# Notebook: a nanobody on a bacterial universal stress protein

One helical aspartate stands out on this target, a bacterial universal stress protein: the starting nanobody reaches for it with three different side chains. Universal stress proteins are a widespread family that helps cells endure harsh conditions. The structures and the effects on binding below all come from a model's predictions; none has been measured in a laboratory.

Target sequence: MFKHILVPTDGSPLSQEAVTRAVSFAREAGARITFFCAVQPAPKMYYGAGAIFDTHTFATFREKMLGTANDILDAAGKIAEKAGVECGTVALVSEEPYEAIIEAASKNGCDLIFMASHGRRGISGLLLGSETQKVLTHSTIPVLVHRSGYRELPVDKNRD

Starting nanobody sequence: EVQLVESGGGLVQPGGSLRLSCAASGVDLLAGRSGWFRQAPGKGREFVATHYATSSGPRTNYADSVKGRFTISRDNAGNSVYLQMNSLRAEDTAVYYCLFRLNAWRLGPGDLDYWGQGTQVTVSS

A model of the two together, with the target as the first chain:
Amino acid sequence: MFKHILVPTDGSPLSQEAVTRAVSFAREAGARITFFCAVQPAPKMYYGAGAIFDTHTFATFREKMLGTANDILDAAGKIAEKAGVECGTVALVSEEPYEAIIEAASKNGCDLIFMASHGRRGISGLLLGSETQKVLTHSTIPVLVHRSGYRELPVDKNRD
Amino acid sequence: EVQLVESGGGLVQPGGSLRLSCAASGVDLLAGRSGWFRQAPGKGREFVATHYATSSGPRTNYADSVKGRFTISRDNAGNSVYLQMNSLRAEDTAVYYCLFRLNAWRLGPGDLDYWGQGTQVTVSS
């Protein structure tokens, strides 16, 4: 019986479906949830050759990126709260989302990762996105992958 | 290692003002929720204020007992959070603690809380 589920989310339609499914799953299992959002580091153009970086401009980008992540996580948290599911929310800055997901599961004592098959940049024709494949490869705890038949078939033409 | 260091406490007369500061190292305050709690002698820790980032700007929350008198703010470039305390009253006397909460828990106790050492605020004639 799972007790604490990590639910990565990036605000994409498929990940929002995964959140709804994970909340229903947790309610039936009597489990709690930690919602997780990995945030991209500051754009590399601010670290490019010869560029002079303004600490206030850098802080503004970081604040906006983390603010967006918090909005995504607050929406997920409200879904869980309305269903009576105990939850927490975590945003972290990372260049490697799959590593951050696995680490967050460990640090929060999670015994299941419940995630979407694709993220924001889903690729048409692939069964699993690159970050989901990496989580499956490297995770030492069970991983449940949410797939929507409709959403899986007509996925974005972009790939990652 | 995460460290939160409070400063700015002291003795002040009723109706006076103080500004508390909390400097953070080993953690990015933007990645979670930061805020202030206080503990009066013989009482438990009481929520005062929180601050966190949203896409439309910072969101703040205050205990009813301090609304309109206290203002929380953050210097994101300097990784610090502040509490401006105006119209101070005797009941505001407490040790004020800076808090950073990485996992913003709902419907349950928080995990991954970091606390400062506290700074004394005394409101007395």
């Amino acid at each position: 019986m799972f007790k604490h589920i990590l639910v990565p989310t990036d605000g994409s339609p498929l990940s929002q479906e995964a959140v709804t499914r994970a909340v229903s799953f947790a309610r039936e299992a009597g489990a709690r949830i930690t919602f997780f959002c990995a945030v991209q580091p500051a754009p590399k153009m601010y670290y490019g050759a010869g560029a002079i970086f303004d600490t206030h401009t850098f802080a503004t980008f970081r604040e906006k990126m983390l603010g967006t992540a918090n909005d995504i996580l607050d929406a997920a948290g409200k879904i869980a709260e309305k269903a009576g599911v105990e939850c927490g929310t975590v945003a972290l800055v990372s260049e490697e989302p799959y590593e951050a997901i696995i680490e967050a599961a460990s640090k929060n004592g999670c015994d299941l990762i419940f995630m979407a098959s694709h993220g924001r940049r889903g690729i048409s024709g692939l069964l699993l996105g690159s970050e989901t494949q990496k989580v499956l490869t490297h995770s030492t705890i069970p991983v449940l992958v949410h797939r929507s038949g409709y959403r899986e078939l007509p996925v974005d033409k972009n790939r990652d | 290692e995460v460290q939160l260091v409070e400063s700015g406490g002291g003795l002040v007369q009723p109706g006076g003002s103080l500004r508390l500061s909390c400097a953070a190292s080993g953690v990015d305050l933007l990645a979670g929720r930061s805020g202030w709690f206080r503990q009066a002698p013989g009482k438990g820790r009481e929520f005062v204020a929180t601050h966190y980032a949203t896409s439309s700007g910072p969101r703040t929350n205050y205990a009813d007992s301090v609304k309109g008198r206290f203002t929380i703010s953050r210097d994101n470039a300097g990784n610090s959070v502040y509490l401006q305390m105006n119209s101070l009253r005797a009941e505001d006397t407490a040790v004020y603690y800076c808090l950073f909460r990485l996992n913003a828990w709902r419907l349950g106790p928080g995990d991954l809380d970091y606390w400062g050492q506290g700074t004394q605020v005394t409101v007395s004639s």

Numbering runs sequentially along each chain. The aspartate is the target's Asp74. In the starting design, the binder's Arg33 and Arg106 form salt bridges with it, and Tyr52 hydrogen-bonds to it. Nearby, the binder's Asp28 pairs with the target's Arg62, while the third binding loop (CDR3) runs along a target strand around Thr89. The site thus mixes charged helix residues with an exposed strand edge. Each step below edits the running best, which at first is the starting design.

## Step 1: Leu30Ile/Ser55Asn

What Leu30Ile/Ser55Asn does to binding, by prediction, is weaken it. In the running best, Leu30 in the first loop (CDR1) packs against the target's Arg62 and Glu63. Ser55 in the second loop (CDR2) hydrogen-bonds to Asp71 and, through its backbone, to Gly67. The model settles on no reliable placement for the variant, so its new contacts can't be read. Asn55 is bulkier than serine and may fit less well there, but the two edits aren't separated. The starting design stays the running best.

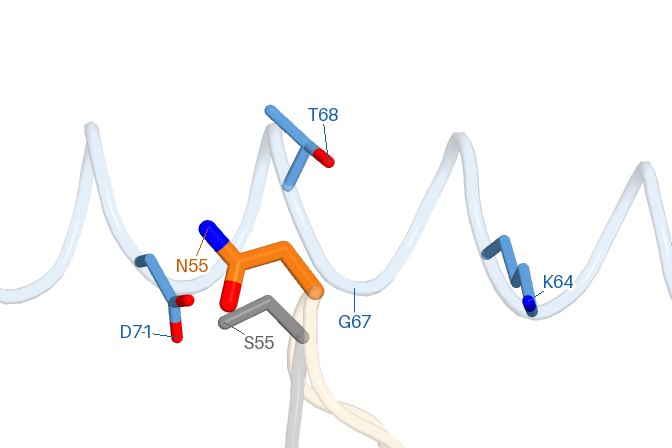
Close-up of Ser55Asn, with the old side chain in gray, the new one in orange and the target's Lys64, Gly67, Thr68 and Asp71 in blue. In every panel, a dashed line is a polar contact in that particular model; the text follows the consensus of the predictions, so the two can differ.

## Step 2: Asp28Arg/Ala31Val

For binding to the target, Asp28Arg/Ala31Val is predicted to be harmful. Asp28, in CDR1, holds a salt bridge with the target's Arg62; Ala31 makes only marginal contact with Leu66 and Ala91. No dependable pose emerges for the variant. A likely reason is charge: Arg28 would face Arg62 with the same sign, where the aspartate offers the opposite one. Val31 comes along, so its share is unknown. The running best is unchanged.

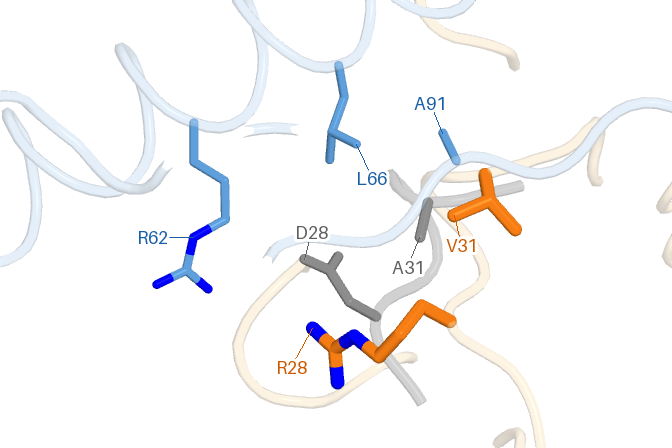
Close-up of Ala31Val and Asp28Arg, with the target's Arg62, Leu66 and Ala91.

## Step 3: Asp28Ala/Arg33Val

In the Asp28Ala/Arg33Val variant, the predicted bond with the target is weaker than in the running best. Both original side chains carry charge to the target: Asp28 to Arg62, and Arg33 to Asp74. Alanine and valine can form neither salt bridge, which probably accounts for the loss, though the step can't say which matters more. The variant's own placement is too uncertain to interpret. The running best stays as it is.

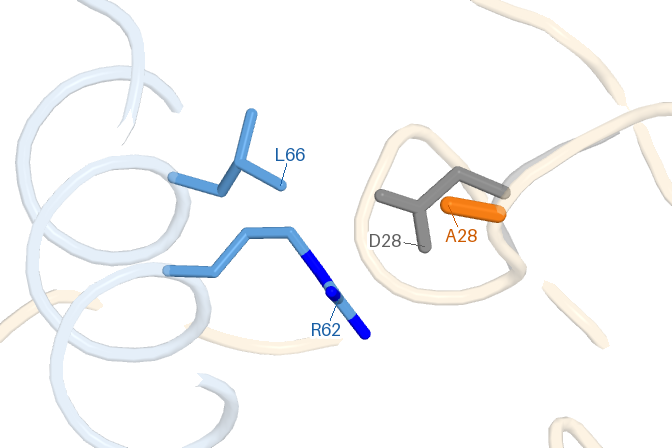
Close-up of Asp28Ala, laid onto the earlier design's pose, with the target's Arg62 and Leu66.

## Step 4: Tyr52Arg

Tyr52Arg improves binding, according to the prediction. Tyr52, in CDR2, has a hydrogen bond to the target's Asp74. Arg52 forms a salt bridge with that same aspartate, and also packs against and hydrogen-bonds to Asn70. The positive charge is a plausible source of the gain, since it meets an acid directly. There are costs elsewhere: Arg106 loses its salt bridge with Glu81, and Asn76 its hydrogen bond to Glu63. Arg52 is carried forward in the new running best.

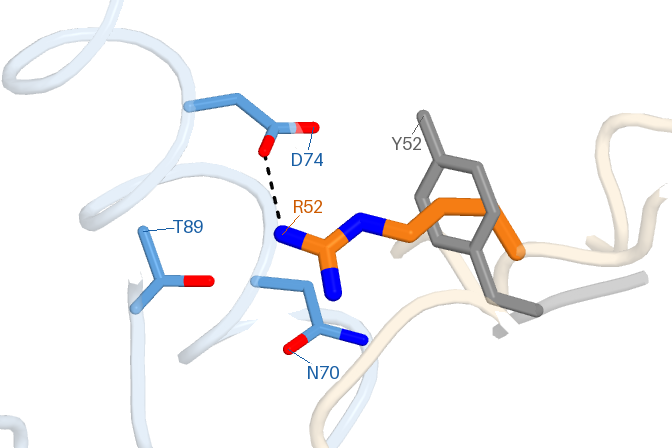
Close-up of Tyr52Arg, with the target's Asn70, Asp74 and Thr89.

## Step 5: Arg52Phe

What Arg52Phe does to binding is weaken it, and the predicted drop is large. Arg52 bridges to the target's Asp74 and hydrogen-bonds to Asn70. Phenylalanine keeps bulk but has no charge and no side-chain hydrogen bonding, so it can replace neither interaction; that is the probable reason. The model finds no trustworthy pose for the variant. Arg52 remains in the running best.

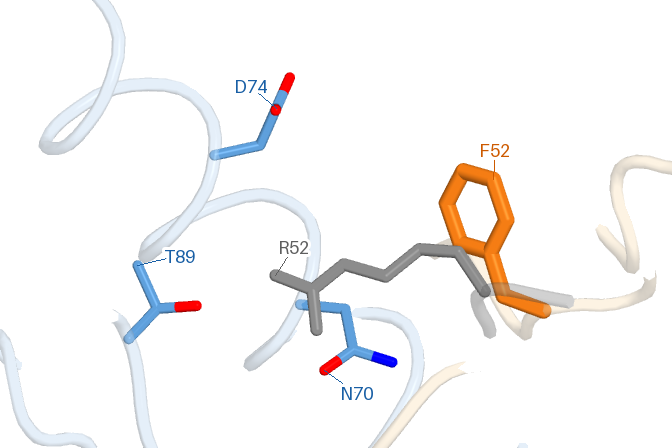
Close-up of Arg52Phe, with the target's Asn70, Asp74 and Thr89.

## Step 6: Leu102His/Trp105Tyr

For binding to the target, Leu102His/Trp105Tyr is expected to be harmful. Both residues lie in CDR3. Position 102 only grazes the target's Thr89 and Val90, before and after. Trp105 packs across Asp74, Gly77, Lys78, Glu81 and Cys87, whereas Tyr105 keeps only Gly77, Glu81 and Cys87. The smaller aromatic ring covers less of the target, which may explain the loss, though His102 can't be cleared. The running best is retained.

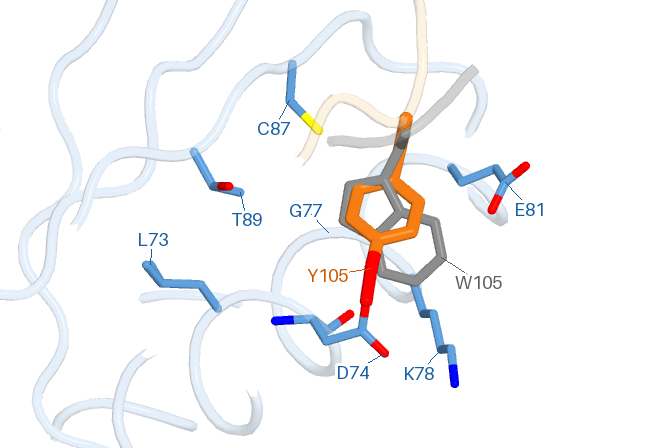
Close-up of Trp105Tyr, with target residues including Asp74, Gly77, Lys78, Glu81 and Cys87.

## Step 7: Ala53Val/Asp111Glu

In the Ala53Val/Asp111Glu variant, the predicted bond with the target is about as strong as in the running best. Ala53, in CDR2, hydrogen-bonds to the target's Asn70 through its backbone. Val53 keeps that bond and adds packing on Glu63 and Gly67. Asp111, in CDR3, has no steady contact; Glu111 comes near the target's Glu86, an acid beside an acid. The added packing may be too modest to matter. Neither edit is carried forward.

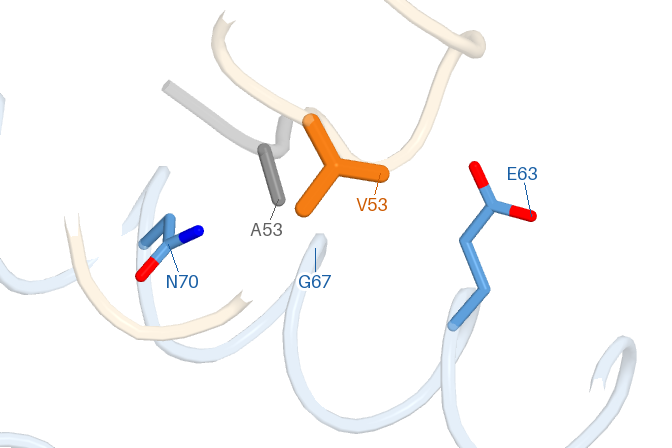
Close-up of Ala53Val, with the target's Glu63, Gly67 and Asn70.

## Step 8: Leu102Glu

Leu102Glu has almost no effect on predicted binding. Leu102 touches the target's Thr89 and Val90 only lightly. Glu102 instead forms a salt bridge with Lys107, a sensible match of opposite charges. Yet the new bridge brings no clear overall gain, perhaps because pairing two exposed charges also means stripping water from them. Leu102 stays in the running best.

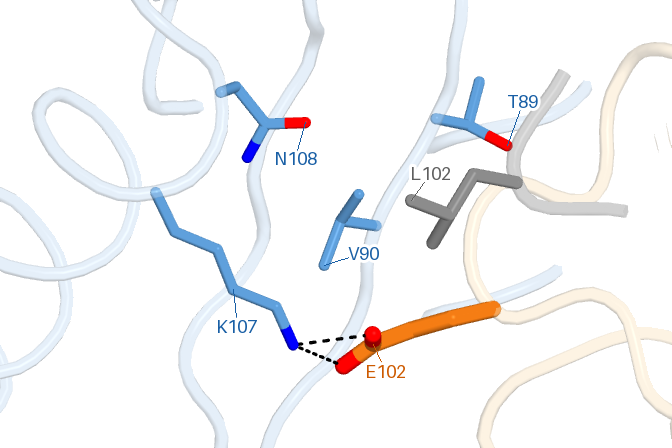
Close-up of Leu102Glu, with the target's Thr89, Val90, Lys107 and Asn108.

## Step 9: Arg52Ile

What Arg52Ile does to binding is weaken it, the model predicts. The salt bridge with the target's Asp74 and the hydrogen bond to Asn70 both disappear, leaving Ile52 in slight contact with Asn70. The binder's neighboring Arg59 also loses its own salt bridge with Asp74. As with phenylalanine, a greasy side chain here probably fails because it can't answer the aspartate's charge. Arg52 holds its place in the running best.

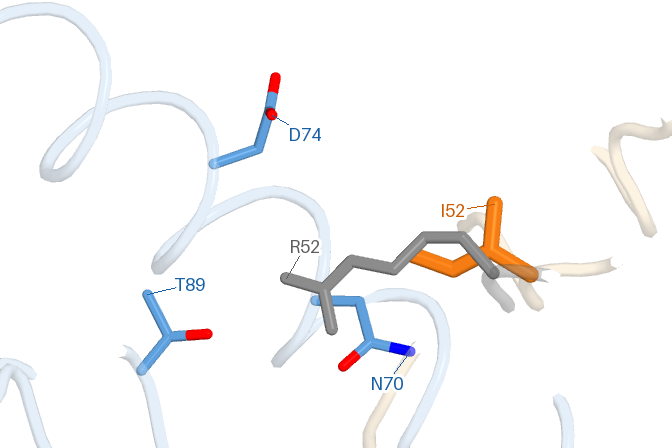
Close-up of Arg52Ile, with the target's Asn70, Asp74 and Thr89.

## Step 10: Ala53Val

For binding to the target, Ala53Val alone is predicted to be largely inconsequential. Val53 again packs on the target's Glu63 and Gly67 while its backbone keeps the hydrogen bond to Asn70. A little extra nonpolar surface seems to buy nothing noticeable. Since this edit matches the running best both alone and beside Glu111, the Asp111Glu edit also looks close to neutral in that setting. Ala53 stays.

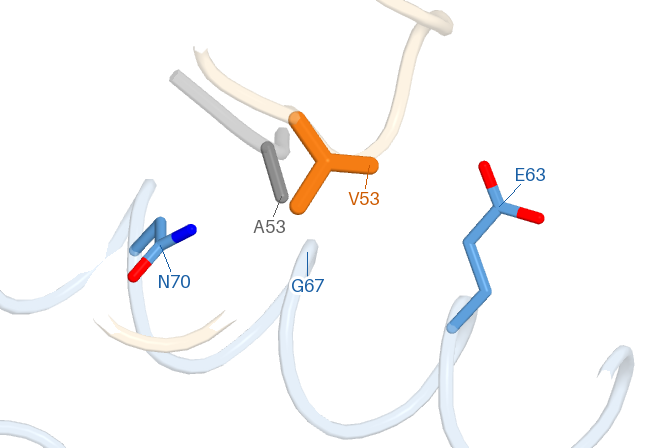
Close-up of Ala53Val, with the target's Glu63, Gly67 and Asn70.

## Step 11: Leu30Phe/Asp111Gln

In the Leu30Phe/Asp111Gln variant, the predicted bond with the target is weaker than in the running best. Phe30 keeps the packing on the target's Arg62, Glu63 and Leu66 and the backbone hydrogen bond to Asn70. Position 111 has no steady contact either way. The whole pose shifts, however: Arg59 loses its salt bridge with Asp74, and Trp105 moves off Asp74 toward His4, Arg32 and Glu86. The lost charge pairing may underlie the result. The running best stands.

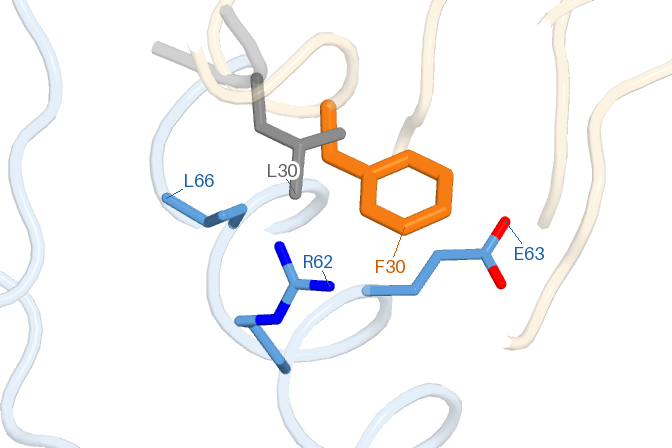
Close-up of Leu30Phe, with the target's Arg62, Glu63 and Leu66.

## Step 12: Asp28Ala/Asp111Glu

Asp28Ala/Asp111Glu weakens binding in the prediction. Ala28 gives up the salt bridge with the target's Arg62 for faint contact with Leu66 and Val93, and Leu30 stops packing on Arg62. Glu111 gains a salt bridge with Arg32, but this doesn't make up the difference. With Glu111 near neutral earlier, the missing charge at position 28 is the likelier cause. Neither edit is kept.

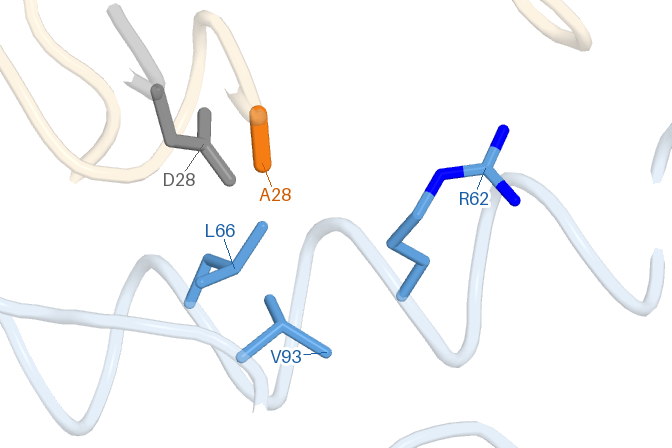
Close-up of Asp28Ala, with the target's Arg62, Leu66 and Val93.

## Step 13: Asp28Phe/Thr54Glu

What Asp28Phe/Thr54Glu does to binding is weaken it, by a large predicted margin. Asp28 pairs with the target's Arg62; Thr54, in CDR2, lightly touches Gly67 and Asp71. The variant has no pose firm enough to interpret. Phe28 can't form the lost salt bridge, a probable part of the trouble, but Glu54 may contribute too. The running best keeps Asp28 and Thr54.

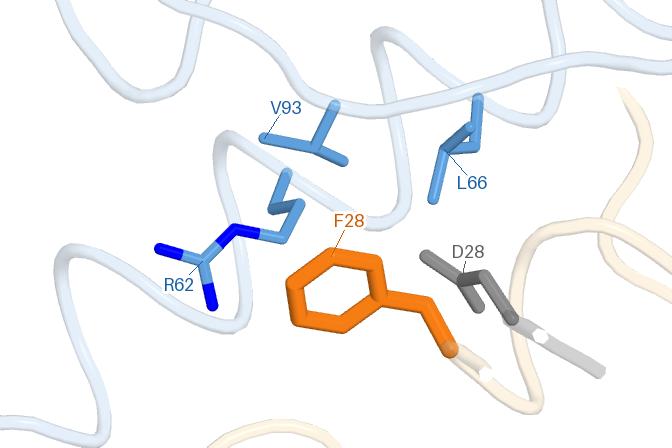
Close-up of Asp28Phe, with the target's Arg62, Leu66 and Val93.

## Step 14: Leu30Gly/Leu102Glu

For binding to the target, Leu30Gly/Leu102Glu is predicted to be beneficial. Gly30 loses all of leucine's packing on the target's Arg62, Glu63 and Leu66, but retains the backbone hydrogen bond to Asn70. Glu102 again bridges to Lys107 and now packs on Val90. Asp28 gains packing on Val93, and Asn76 a hydrogen bond to the backbone of Ala59. Because Glu102 alone changes little, Gly30 seems to matter, by itself or in combination. Both edits enter the running best.

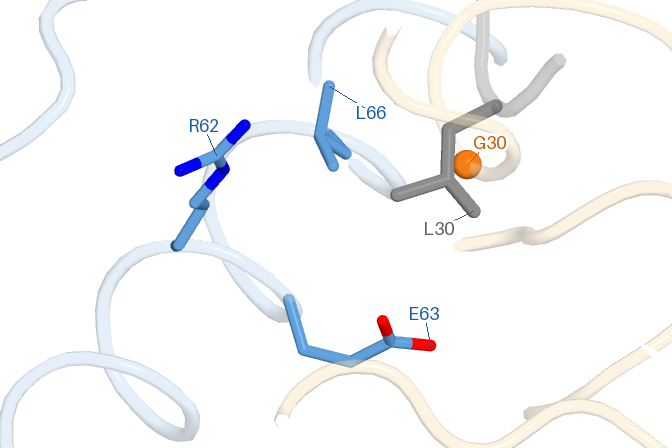
Close-up of Leu30Gly, with the target's Arg62, Glu63 and Leu66.

## Step 15: Ala53His/Gly108Phe

In the Ala53His/Gly108Phe variant, the predicted bond with the target is stronger than in the running best. The His53 side chain hydrogen-bonds to the backbone of the target's Glu63 and Gly67 and packs on both and on Leu66; its own backbone still bonds to Asn70. Phe108, in CDR3, packs on His4, Arg32, Glu86, Cys87 and Gly88, where glycine made scant contact. Histidine's polar ring offers bonds that valine couldn't, a possible reason for the gain, but Phe108 arrives with it. Both edits are carried forward.

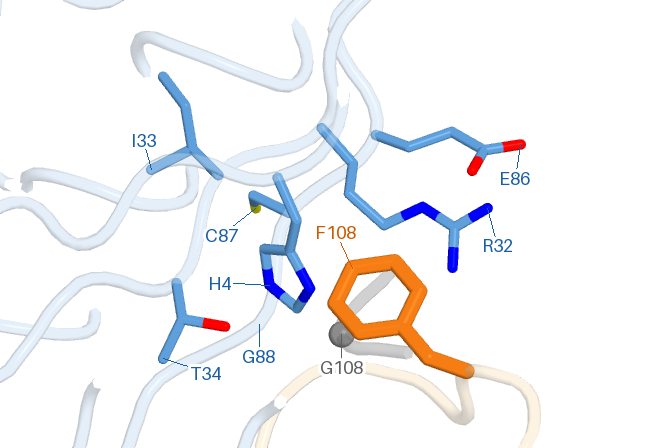
Close-up of Gly108Phe, the old binder laid onto the new pose, with target residues including His4, Arg32, Glu86, Cys87 and Gly88.

## Step 16: Phe108Gly/Leu112Asp

Phe108Gly/Leu112Asp improves binding, again by prediction. Gly108 returns and gives up every Phe108 contact with the target. Asp112, also in CDR3, no longer packs on Lys107 as Leu112 did, and has no steady contact of its own. The contacts therefore don't explain the gain, and the two edits can't be told apart. Both join the running best.

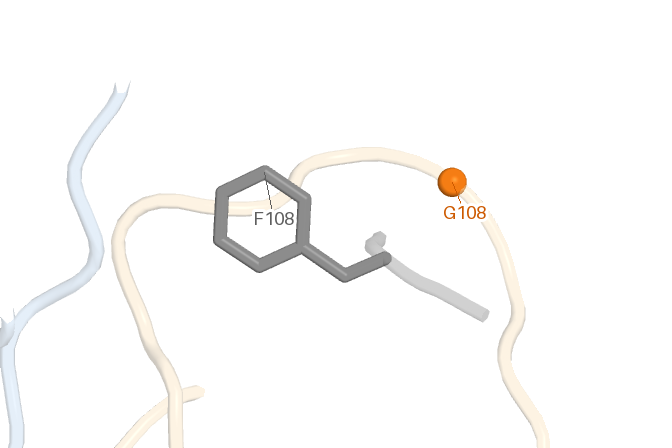
Close-up of Phe108Gly, the old binder laid onto the new pose, with no target residue close enough to be drawn.

## The final design

The last running best is the overall best, with a large predicted improvement over the start. It carries Gly30, Arg52, His53, Glu102 and Asp112, and the model places its interface confidently.

Final nanobody sequence: EVQLVESGGGLVQPGGSLRLSCAASGVDLGAGRSGWFRQAPGKGREFVATHRHTSSGPRTNYADSVKGRFTISRDNAGNSVYLQMNSLRAEDTAVYYCLFRENAWRLGPGDDDYWGQGTQVTVSS

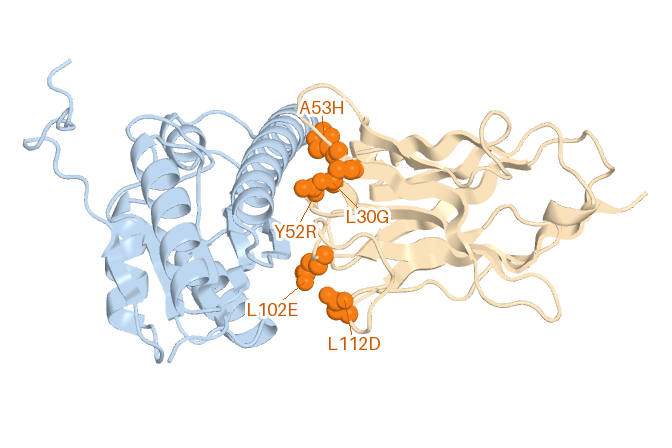
The whole final complex, target in pale blue and binder in pale orange, with side chains that differ from the start as orange spheres.

## What this target wants from a binder

The predictions favor a positive charge facing the target's Asp74. At binder position 52, arginine outranks tyrosine, and phenylalanine and isoleucine both fall behind arginine; Arg59 adds a second bridge to the same acid. They also favor an acid at position 28 opposite Arg62. Arginine, alanine and phenylalanine all do worse there, though always alongside another edit.

At position 53, histidine looks promising for its polar contacts with Glu63 and Gly67, while valine adds nothing clear. At position 30, glycine appears in the favored design, and extra bulk isn't required. A broad tryptophan at 105 seems preferable to tyrosine, and serine at 55 to asparagine, both with the doubt of paired edits. Glutamate at 102 suits Lys107 but is no gain alone.

What to avoid, on these predictions, is a greasy side chain opposite Asp74 or the loss of the acid facing Arg62. Nor should contact be pursued for its own sake: the favored design drops the packing of Phe108 and Leu112.